Designing an antibody against the NBS1 BRCT domain

The surface this antibody covers is formed mainly by two short helices and the loops beside them, where hydrophobic side chains lie among exposed backbone groups and a few glutamates. It belongs to the BRCT domain of NBS1, a DNA repair and telomere maintenance protein, from Chaetomium thermophilum.

Target sequence: GYTFIFYEKKQYDNLFPAISAGKGKALLKEVVPNRTRVDEFVRYVKSVAGEKGLGSFEDGSEGKGVVVVRYTPKGEDSAWYAEFFTKFAQQLDHRPIDQKEFLEAI

Starting antibody Fv: VH: QVQLVQSGAEVKKPGSSVKVSCKASGYNIDYYRMSWVRQAPGQGLEYLGYILLGLDLINYNDKFKGRVTITADKSTSTAYMELSSLRSEDTAVYYCARLGRPLFPDSIDVWGQGTMVTVSS VL: DVVMTQSPLSLPVTLGQPASISCRSSQSLLNVFGINVLYWFQQRPGQSPRRLIYKASNRDSGVPDRFSGSGSGTDFTLKISRVEAEDVGVYYCMQRRQALVTFGQGTKLEIK

Modelled complex:
Amino acid sequence: GYTFIFYEKKQYDNLFPAISAGKGKALLKEVVPNRTRVDEFVRYVKSVAGEKGLGSFEDGSEGKGVVVVRYTPKGEDSAWYAEFFTKFAQQLDHRPIDQKEFLEAI
Amino acid sequence: QVQLVQSGAEVKKPGSSVKVSCKASGYNIDYYRMSWVRQAPGQGLEYLGYILLGLDLINYNDKFKGRVTITADKSTSTAYMELSSLRSEDTAVYYCARLGRPLFPDSIDVWGQGTMVTVSS
Amino acid sequence: DVVMTQSPLSLPVTLGQPASISCRSSQSLLNVFGINVLYWFQQRPGQSPRRLIYKASNRDSGVPDRFSGSGSGTDFTLKISRVEAEDVGVYYCMQRRQALVTFGQGTKLEIK
């Protein structure tokens, strides 16, 4: 199955129980606004993805790979989160999913 | 063992309300959608809506325009569907169901046994 | 709303012969994960629906291998390679791509 990576703690805490109950995997790599570097987060995602890659089926089975769930910014750090998202999505060369897309599939 | 057990058959007059219960066992109802589906005699399946209790998500089929209320109680592991302003065309078997999730490994579907609701004068 | 259209609606079949049921959706059922969110159910007389096929082509546990699902996007098919007496019932396709789940009209399978 998929491994979902979250980078905002409240979003992770809200969604983790449903993912875990469905025997999915969810990981939190919490980022700190104005401190966490994009390349640091990208390296983490790639280390989790390993040989299976990002969000793809490789052997005909469903749900292999790693998918990053986008955090939609709220409050005063929203500009930082938006720029962070744009940059890491470019470096991964792979689109993270929106929370709405995730919720539609659970 | 995942199981859904519904309340018994009901006979109702037009204009009244019915509340069907669905007791879940073998899993935590916070983490899965509980869906409601009905089937009028000799007819197909019609979706009423769902609740995903742990995320405070509730969704209704607009066809019913506020006549349907779906709730759940975690402490009793029981979901409810209430249909108000009953009409004769609401006569149907009402099912609760936990429908499998697309993203996860093969999640089983579980259906309740159905509750016959008859609306007649 | 996603409209699900089944054909045929009535399917008399000779015992031992193949059967094929078509389901077409008014919108693509492919989600962003590459999953066709299409399901097939069997409803025997007097019973709750039973899932046969999930995600277009995956057979549920305990479903005989004579049942198979195929298709992608908007066009899906359920096939029974050799119809048996216990296959009598109504077959529904269902989409869960959208929040509002919708079903096909049903196909009543009968033995000639």

All structures and binding effects described here come from computational prediction, not from experiments. Numbering runs sequentially along each chain, and antibody residues are marked VH or VL.

Give me a call on VH P102I: keep, cut, or indifferent?

Prediction: Indifferent; modelled binding is flat. In CDR-H3, isoleucine rests against target Ala105 as proline does. Nearby, some packing is gained and hydrogen bonds to the target backbone are lost. The starting design remains the current lead.

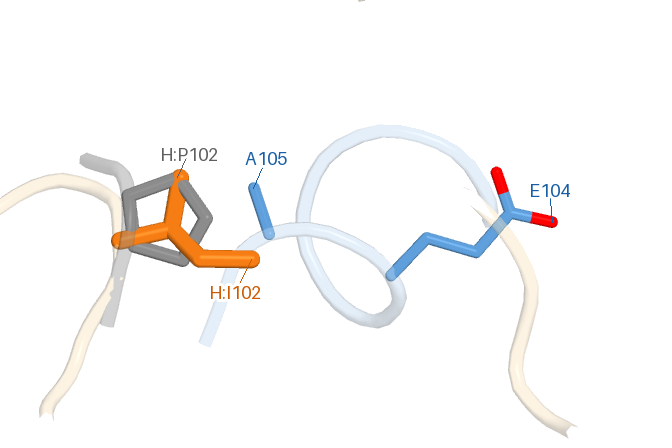
VH P102I with target Glu104 and Ala105; close-ups show the old side chain in gray, the new one in orange and target residues in blue. Only one of the repeated predictions is pictured each time, with dashes for its possible hydrogen bonds; a bond that most other predictions lack is treated as absent in the text.

What's the binding verdict on VL V32D?

Prediction: Unfavorable, with much weaker binding expected. This CDR-L1 valine lies against target Glu101, and with aspartate the antibody cannot be placed reliably. Putting a negative charge beside a glutamate probably causes repulsion. Valine stays.

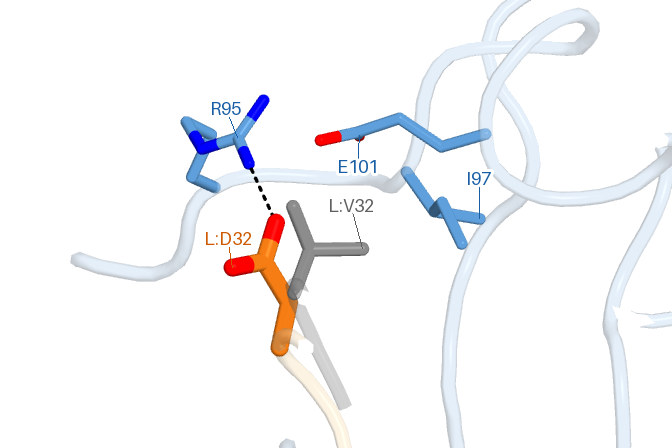
VL V32D with target Arg95, Ile97 and Glu101.

Is VL N58K better, worse, or the same as the current lead for binding the target?

Prediction: About the same. The CDR-L2 asparagine has no consistent contact, whereas lysine forms a salt bridge with target Glu62. Water competes for surface charges, which may explain why the bridge earns nothing. Lysine is not adopted.

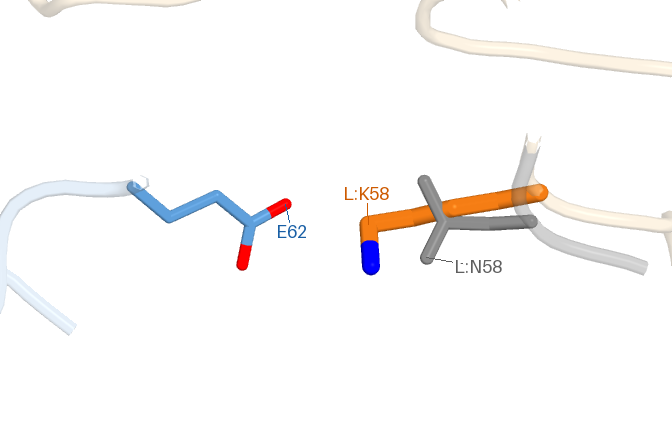
VL N58K with target Glu62.

How would you characterise the impact of VH L52F on the bound state?

Prediction: The modelled bound state is stabilised. Leucine in CDR-H2 only grazes target Ile106, while phenylalanine packs against both Ile106 and Ala18. The larger ring seems to fill a hydrophobic gap, although VH Leu103 loses its backbone hydrogen bond to target Ala105. This variant becomes the current lead.

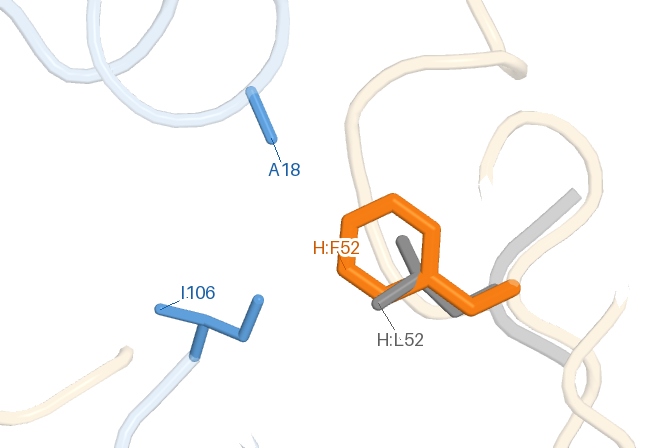
VH L52F with target Ala18 and Ile106.

Your call on VH R101Q + VL R96H: keep, cut, or indifferent?

Prediction: Indifferent; computed binding hardly moves. In CDR-H3, glutamine retains arginine's packing against target Ile106 but not its hydrogen bond to the Ala18 backbone. In CDR-L3, histidine gives up a hydrogen bond to the target Ile106 backbone and merely brushes Glu104. New contacts from VH Leu103 may compensate. Neither substitution is carried forward.

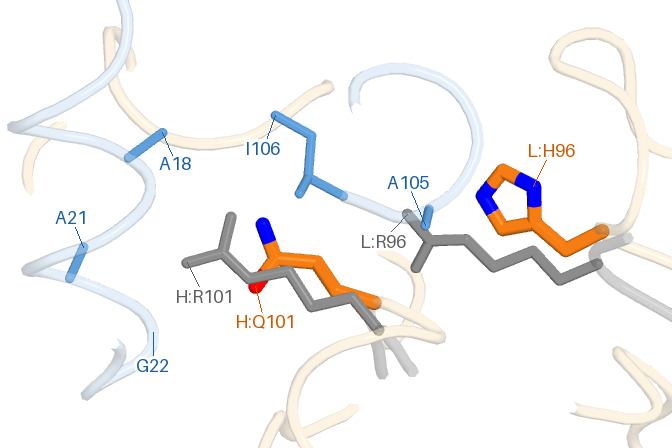
VH R101Q + VL R96H with target Ala18, Ala21, Gly22, Ala105 and Ile106.

What's the binding verdict on VL V101I?

Prediction: Unfavorable, with weaker binding expected. Neither side chain at this CDR-L3 position makes lasting contact with the target, so the effect is presumably indirect. VH Arg33 loses its hydrogen bond to target Ile106, and VH Leu57 leaves target Leu103. Valine stays.

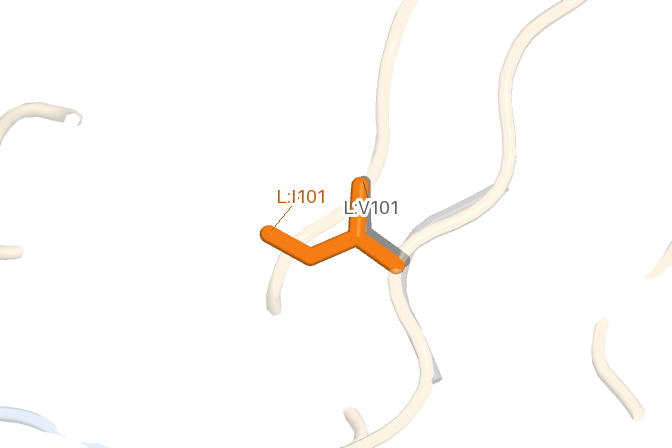
VL V101I, with no target residue near enough to draw.

Is VH R33I better, worse, or the same as the current lead?

Prediction: Far worse. The CDR-H1 arginine donates hydrogen bonds to the backbone of target Leu103 and Ile106. An isoleucine side chain cannot do this, and the variant has no dependable bound position, suggesting that the arginine is an anchor. It is retained.

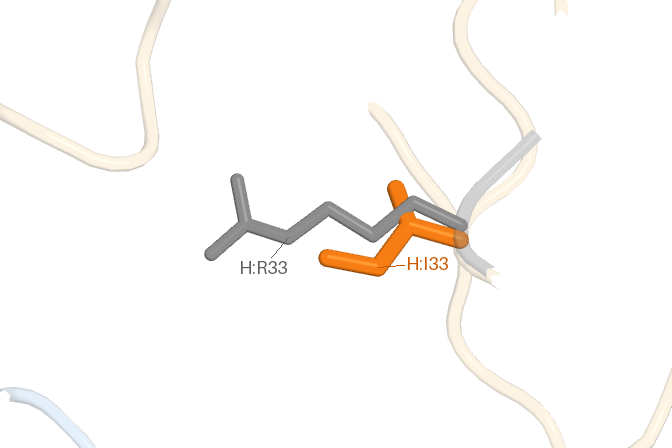
VH R33I, with the previous antibody overlaid on the new pose and no target residue near enough to draw.

How does VH Y32H + VL V32I affect the bound state?

Prediction: The modelled bound state is strongly destabilised. In the current lead, VH Tyr32 of CDR-H1 packs against target Ala21 and hydrogen-bonds to its backbone, while VL Val32 touches target Glu101. The variant yields no convincing complex. Both substitutions are dropped, and the blame cannot be assigned to either alone.

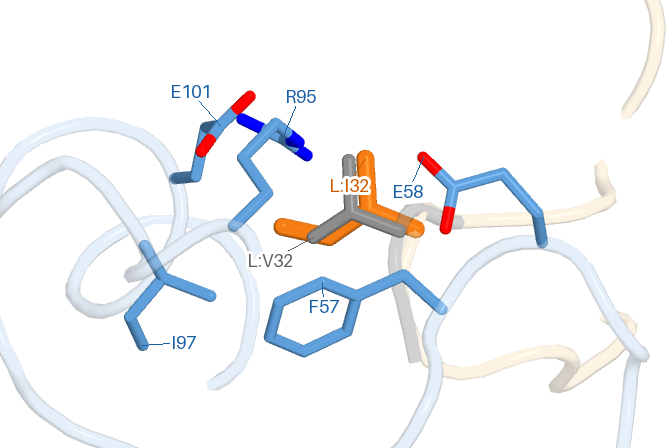
VL V32I with target Phe57, Glu58, Arg95, Ile97 and Glu101.

Give me a call on VL R96H alone: keep, cut, or indifferent?

Prediction: Cut; computed binding worsens. Histidine skims target Glu104 and seems too short to make arginine's hydrogen bond to the Ile106 backbone. VH Arg33 also loses its bond to that target residue.

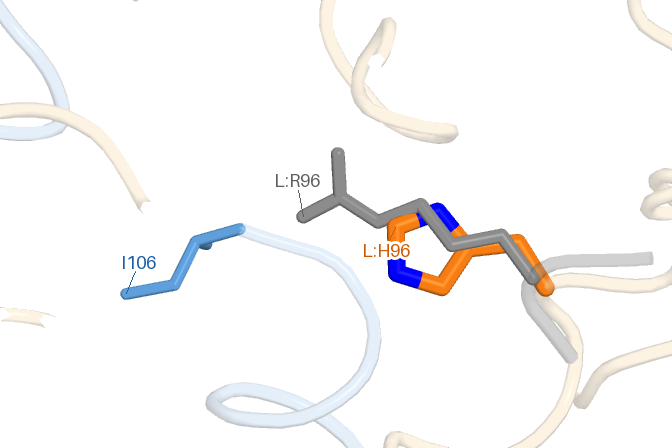
VL R96H with target Ile106.

What's the binding verdict on VH L55M?

Prediction: Unfavorable, with weaker binding expected. This CDR-H2 leucine sits against target Asn14 and Leu15. Methionine keeps target Leu15 but trades Asn14 for Leu103, and the bond from VH Arg33 to target Ile106 disappears. Either loss could contribute. Leucine stays.

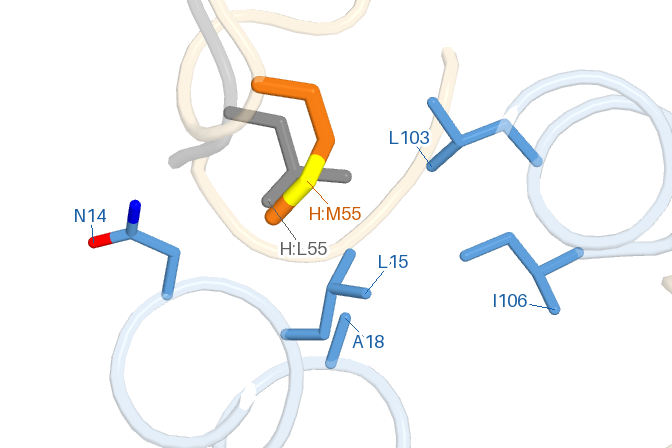
VH L55M with target Asn14, Leu15, Ala18, Leu103 and Ile106.

Is VH L55Q better, worse, or the same as the current lead?

Prediction: About the same. Glutamine replaces leucine's packing with hydrogen bonds to the side chain and backbone of target Asn14, and also touches target Leu103. Polar contacts apparently make up for the hydrophobic ones here. The current lead is unchanged.

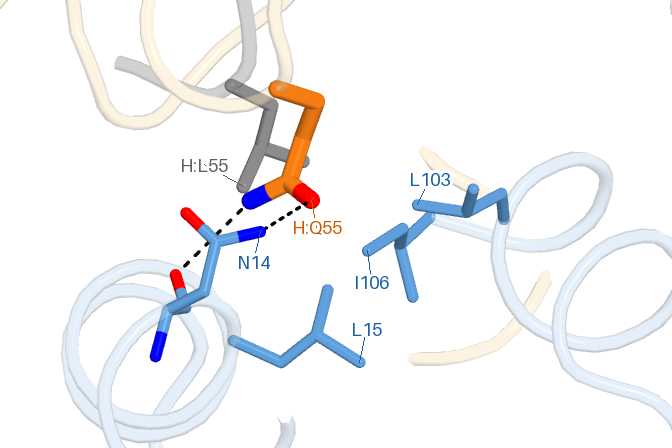
VH L55Q with target Asn14, Leu15, Leu103 and Ile106.

How would you characterise the impact of VH F104W on the bound state?

Prediction: The modelled bound state is destabilised. Either ring at this CDR-H3 position touches target Ile19, Gly22, Gly24 and Ile106. With tryptophan, however, CDR-H1 loses packing against target Pro17 and Ala21, as well as the bond from VH Arg33 to target Ile106. The extra bulk may nudge that loop away. Phenylalanine stays.

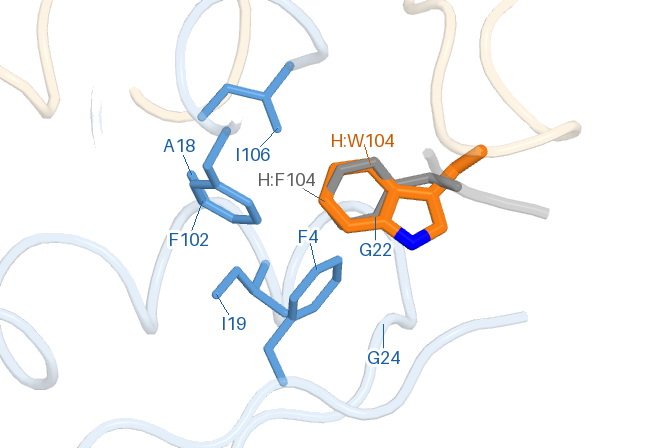
VH F104W with target residues including Ile19, Gly22, Gly24 and Ile106.

Your call on VL L30S: keep, cut, or indifferent?

Prediction: Indifferent; modelled binding is level. Neither residue at this CDR-L1 position consistently reaches the target. Gains elsewhere seem to offset losses, which include contacts from VL Phe33 to target Tyr2 and Phe4. Serine is not adopted.

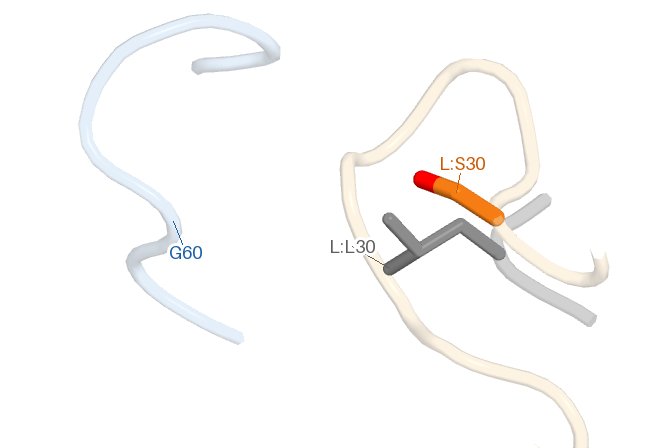
VL L30S with target Gly60.

What's the binding verdict on VH R101V + VH P105L?

Prediction: Favorable, with stronger binding expected. Valine keeps arginine's packing against target Ile106 without the hydrogen bond to Ala18. Proline lightly touches target Gly22 and Lys23, while leucine finds no regular partner. Between them in CDR-H3, VH Leu103 regains its backbone bond to target Ala105 and reaches Ile106, suggesting a better-seated loop. The pair enters the current lead, though this trial cannot divide the credit.

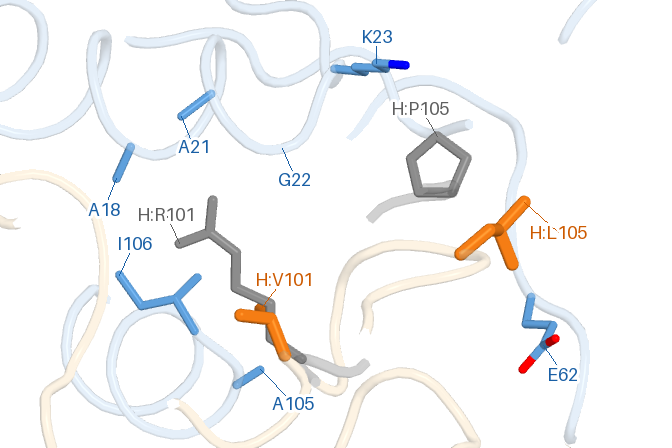
VH R101V + VH P105L with target residues including Ala18, Gly22, Lys23, Ala105 and Ile106.

Is VH V101Q + VL R96N better, worse, or the same as the current lead?

Prediction: Worse. Glutamine packs against target Ile106 as valine does and adds a hydrogen bond to its backbone. Asparagine loses arginine's bond to that backbone and scarcely reaches target Glu104. VH Arg33 also lets go of target Leu103. The result fits a need for VL Arg96, but either substitution could contribute, and both are dropped.

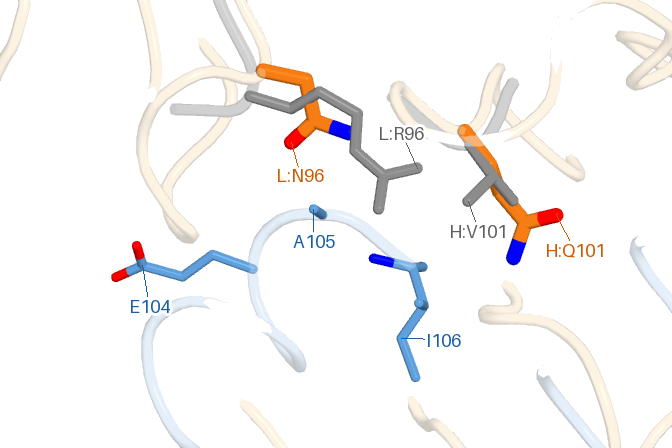
VH V101Q + VL R96N with target Glu104, Ala105 and Ile106.

How does the reversion VH F52L affect the bound state?

Prediction: The modelled bound state is destabilised. Phenylalanine's packing against target Ile106 shrinks to a glancing touch with leucine. The ring's reach appears to matter with the altered CDR-H3 too, and phenylalanine stays.

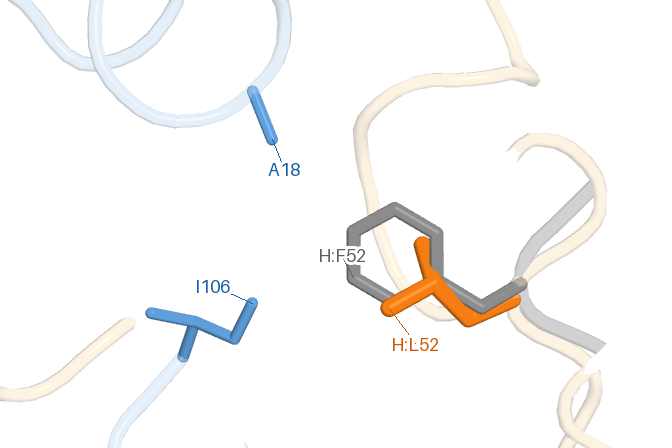
VH F52L with target Ala18 and Ile106.

Give me a call on the reversion VH L105P: keep, cut, or indifferent?

Prediction: Keep; computed binding improves slightly. Neither residue holds a target contact, so direct interactions do not explain the gain, though VL Val32 now touches target Ile97. This becomes the current lead. Since leucine is dispensable, the earlier pair's benefit can be traced to VH R101V.

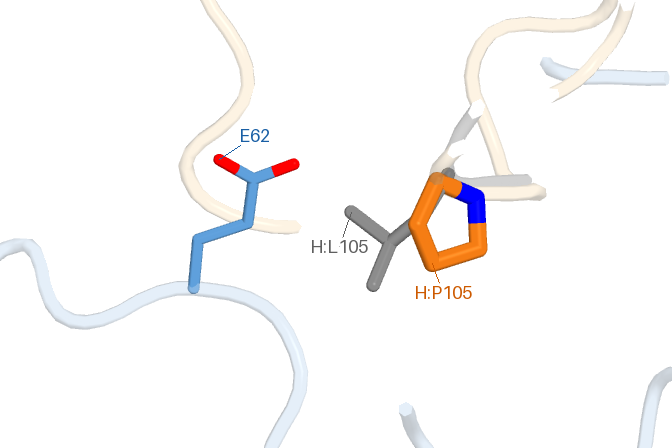
VH L105P with target Glu62.

What's the binding verdict on VL R96H in this background?

Prediction: Unfavorable, with weaker binding expected. Histidine again exchanges the hydrogen bond to target Ile106 for a faint contact with Glu104. Extra contacts from VH Arg33 apparently fail to compensate, and VL Arg96 stays.

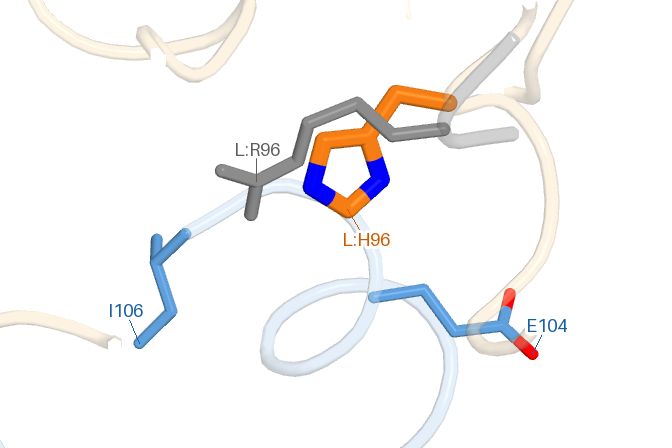
VL R96H with target Glu104 and Ile106.

The best design overall is the starting antibody with VH L52F + VH R101V. It is predicted to bind far better than the start, with moderate confidence in the modelled interface.

Final sequence: VH: QVQLVQSGAEVKKPGSSVKVSCKASGYNIDYYRMSWVRQAPGQGLEYLGYIFLGLDLINYNDKFKGRVTITADKSTSTAYMELSSLRSEDTAVYYCARLGVPLFPDSIDVWGQGTMVTVSS VL: DVVMTQSPLSLPVTLGQPASISCRSSQSLLNVFGINVLYWFQQRPGQSPRRLIYKASNRDSGVPDRFSGSGSGTDFTLKISRVEAEDVGVYYCMQRRQALVTFGQGTKLEIK

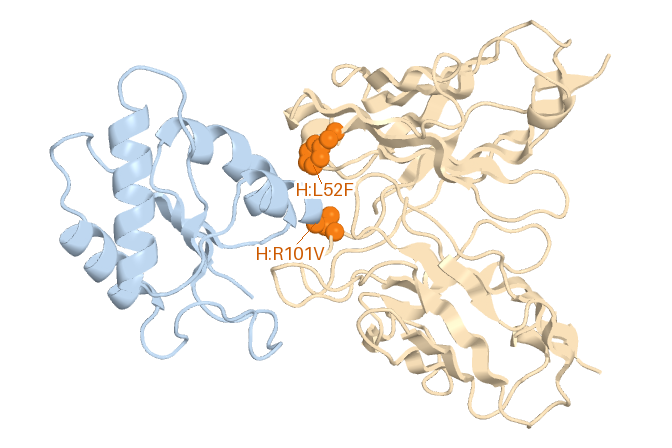
The whole final complex, with the target in pale blue, the antibody in pale orange and side chains that differ from the start as orange spheres.

What does this target want from a binder? The predictions favor hydrophobic packing around target Ile106, from an aromatic ring at VH 52 and a compact valine at VH 101. VH Leu103 and VL Phe33 cover target Phe4, Phe102 and Ala105, VH Phe104 lies over target Ile19, Gly22 and Gly24, and VH Tyr31 and Tyr32 meet target Ala21. The predictions also favor long hydrogen-bond donors to the target backbone, supplied by VH Arg33 and VL Arg96. VL Arg97 pairs with target Glu104, although its contribution is untested.

At VH 55, leucine and glutamine both engage target Asn14 and fare alike, while methionine fares worse. An added salt bridge to target Glu62 brings no predicted gain. The predictions argue against an acid at VL 32, extra bulk at VH 104 or VL 101, and replacing either backbone-binding arginine. Several poorer variants also lose the bond from VH Arg33 to target Ile106, so substitutions elsewhere seem safer when they leave it intact.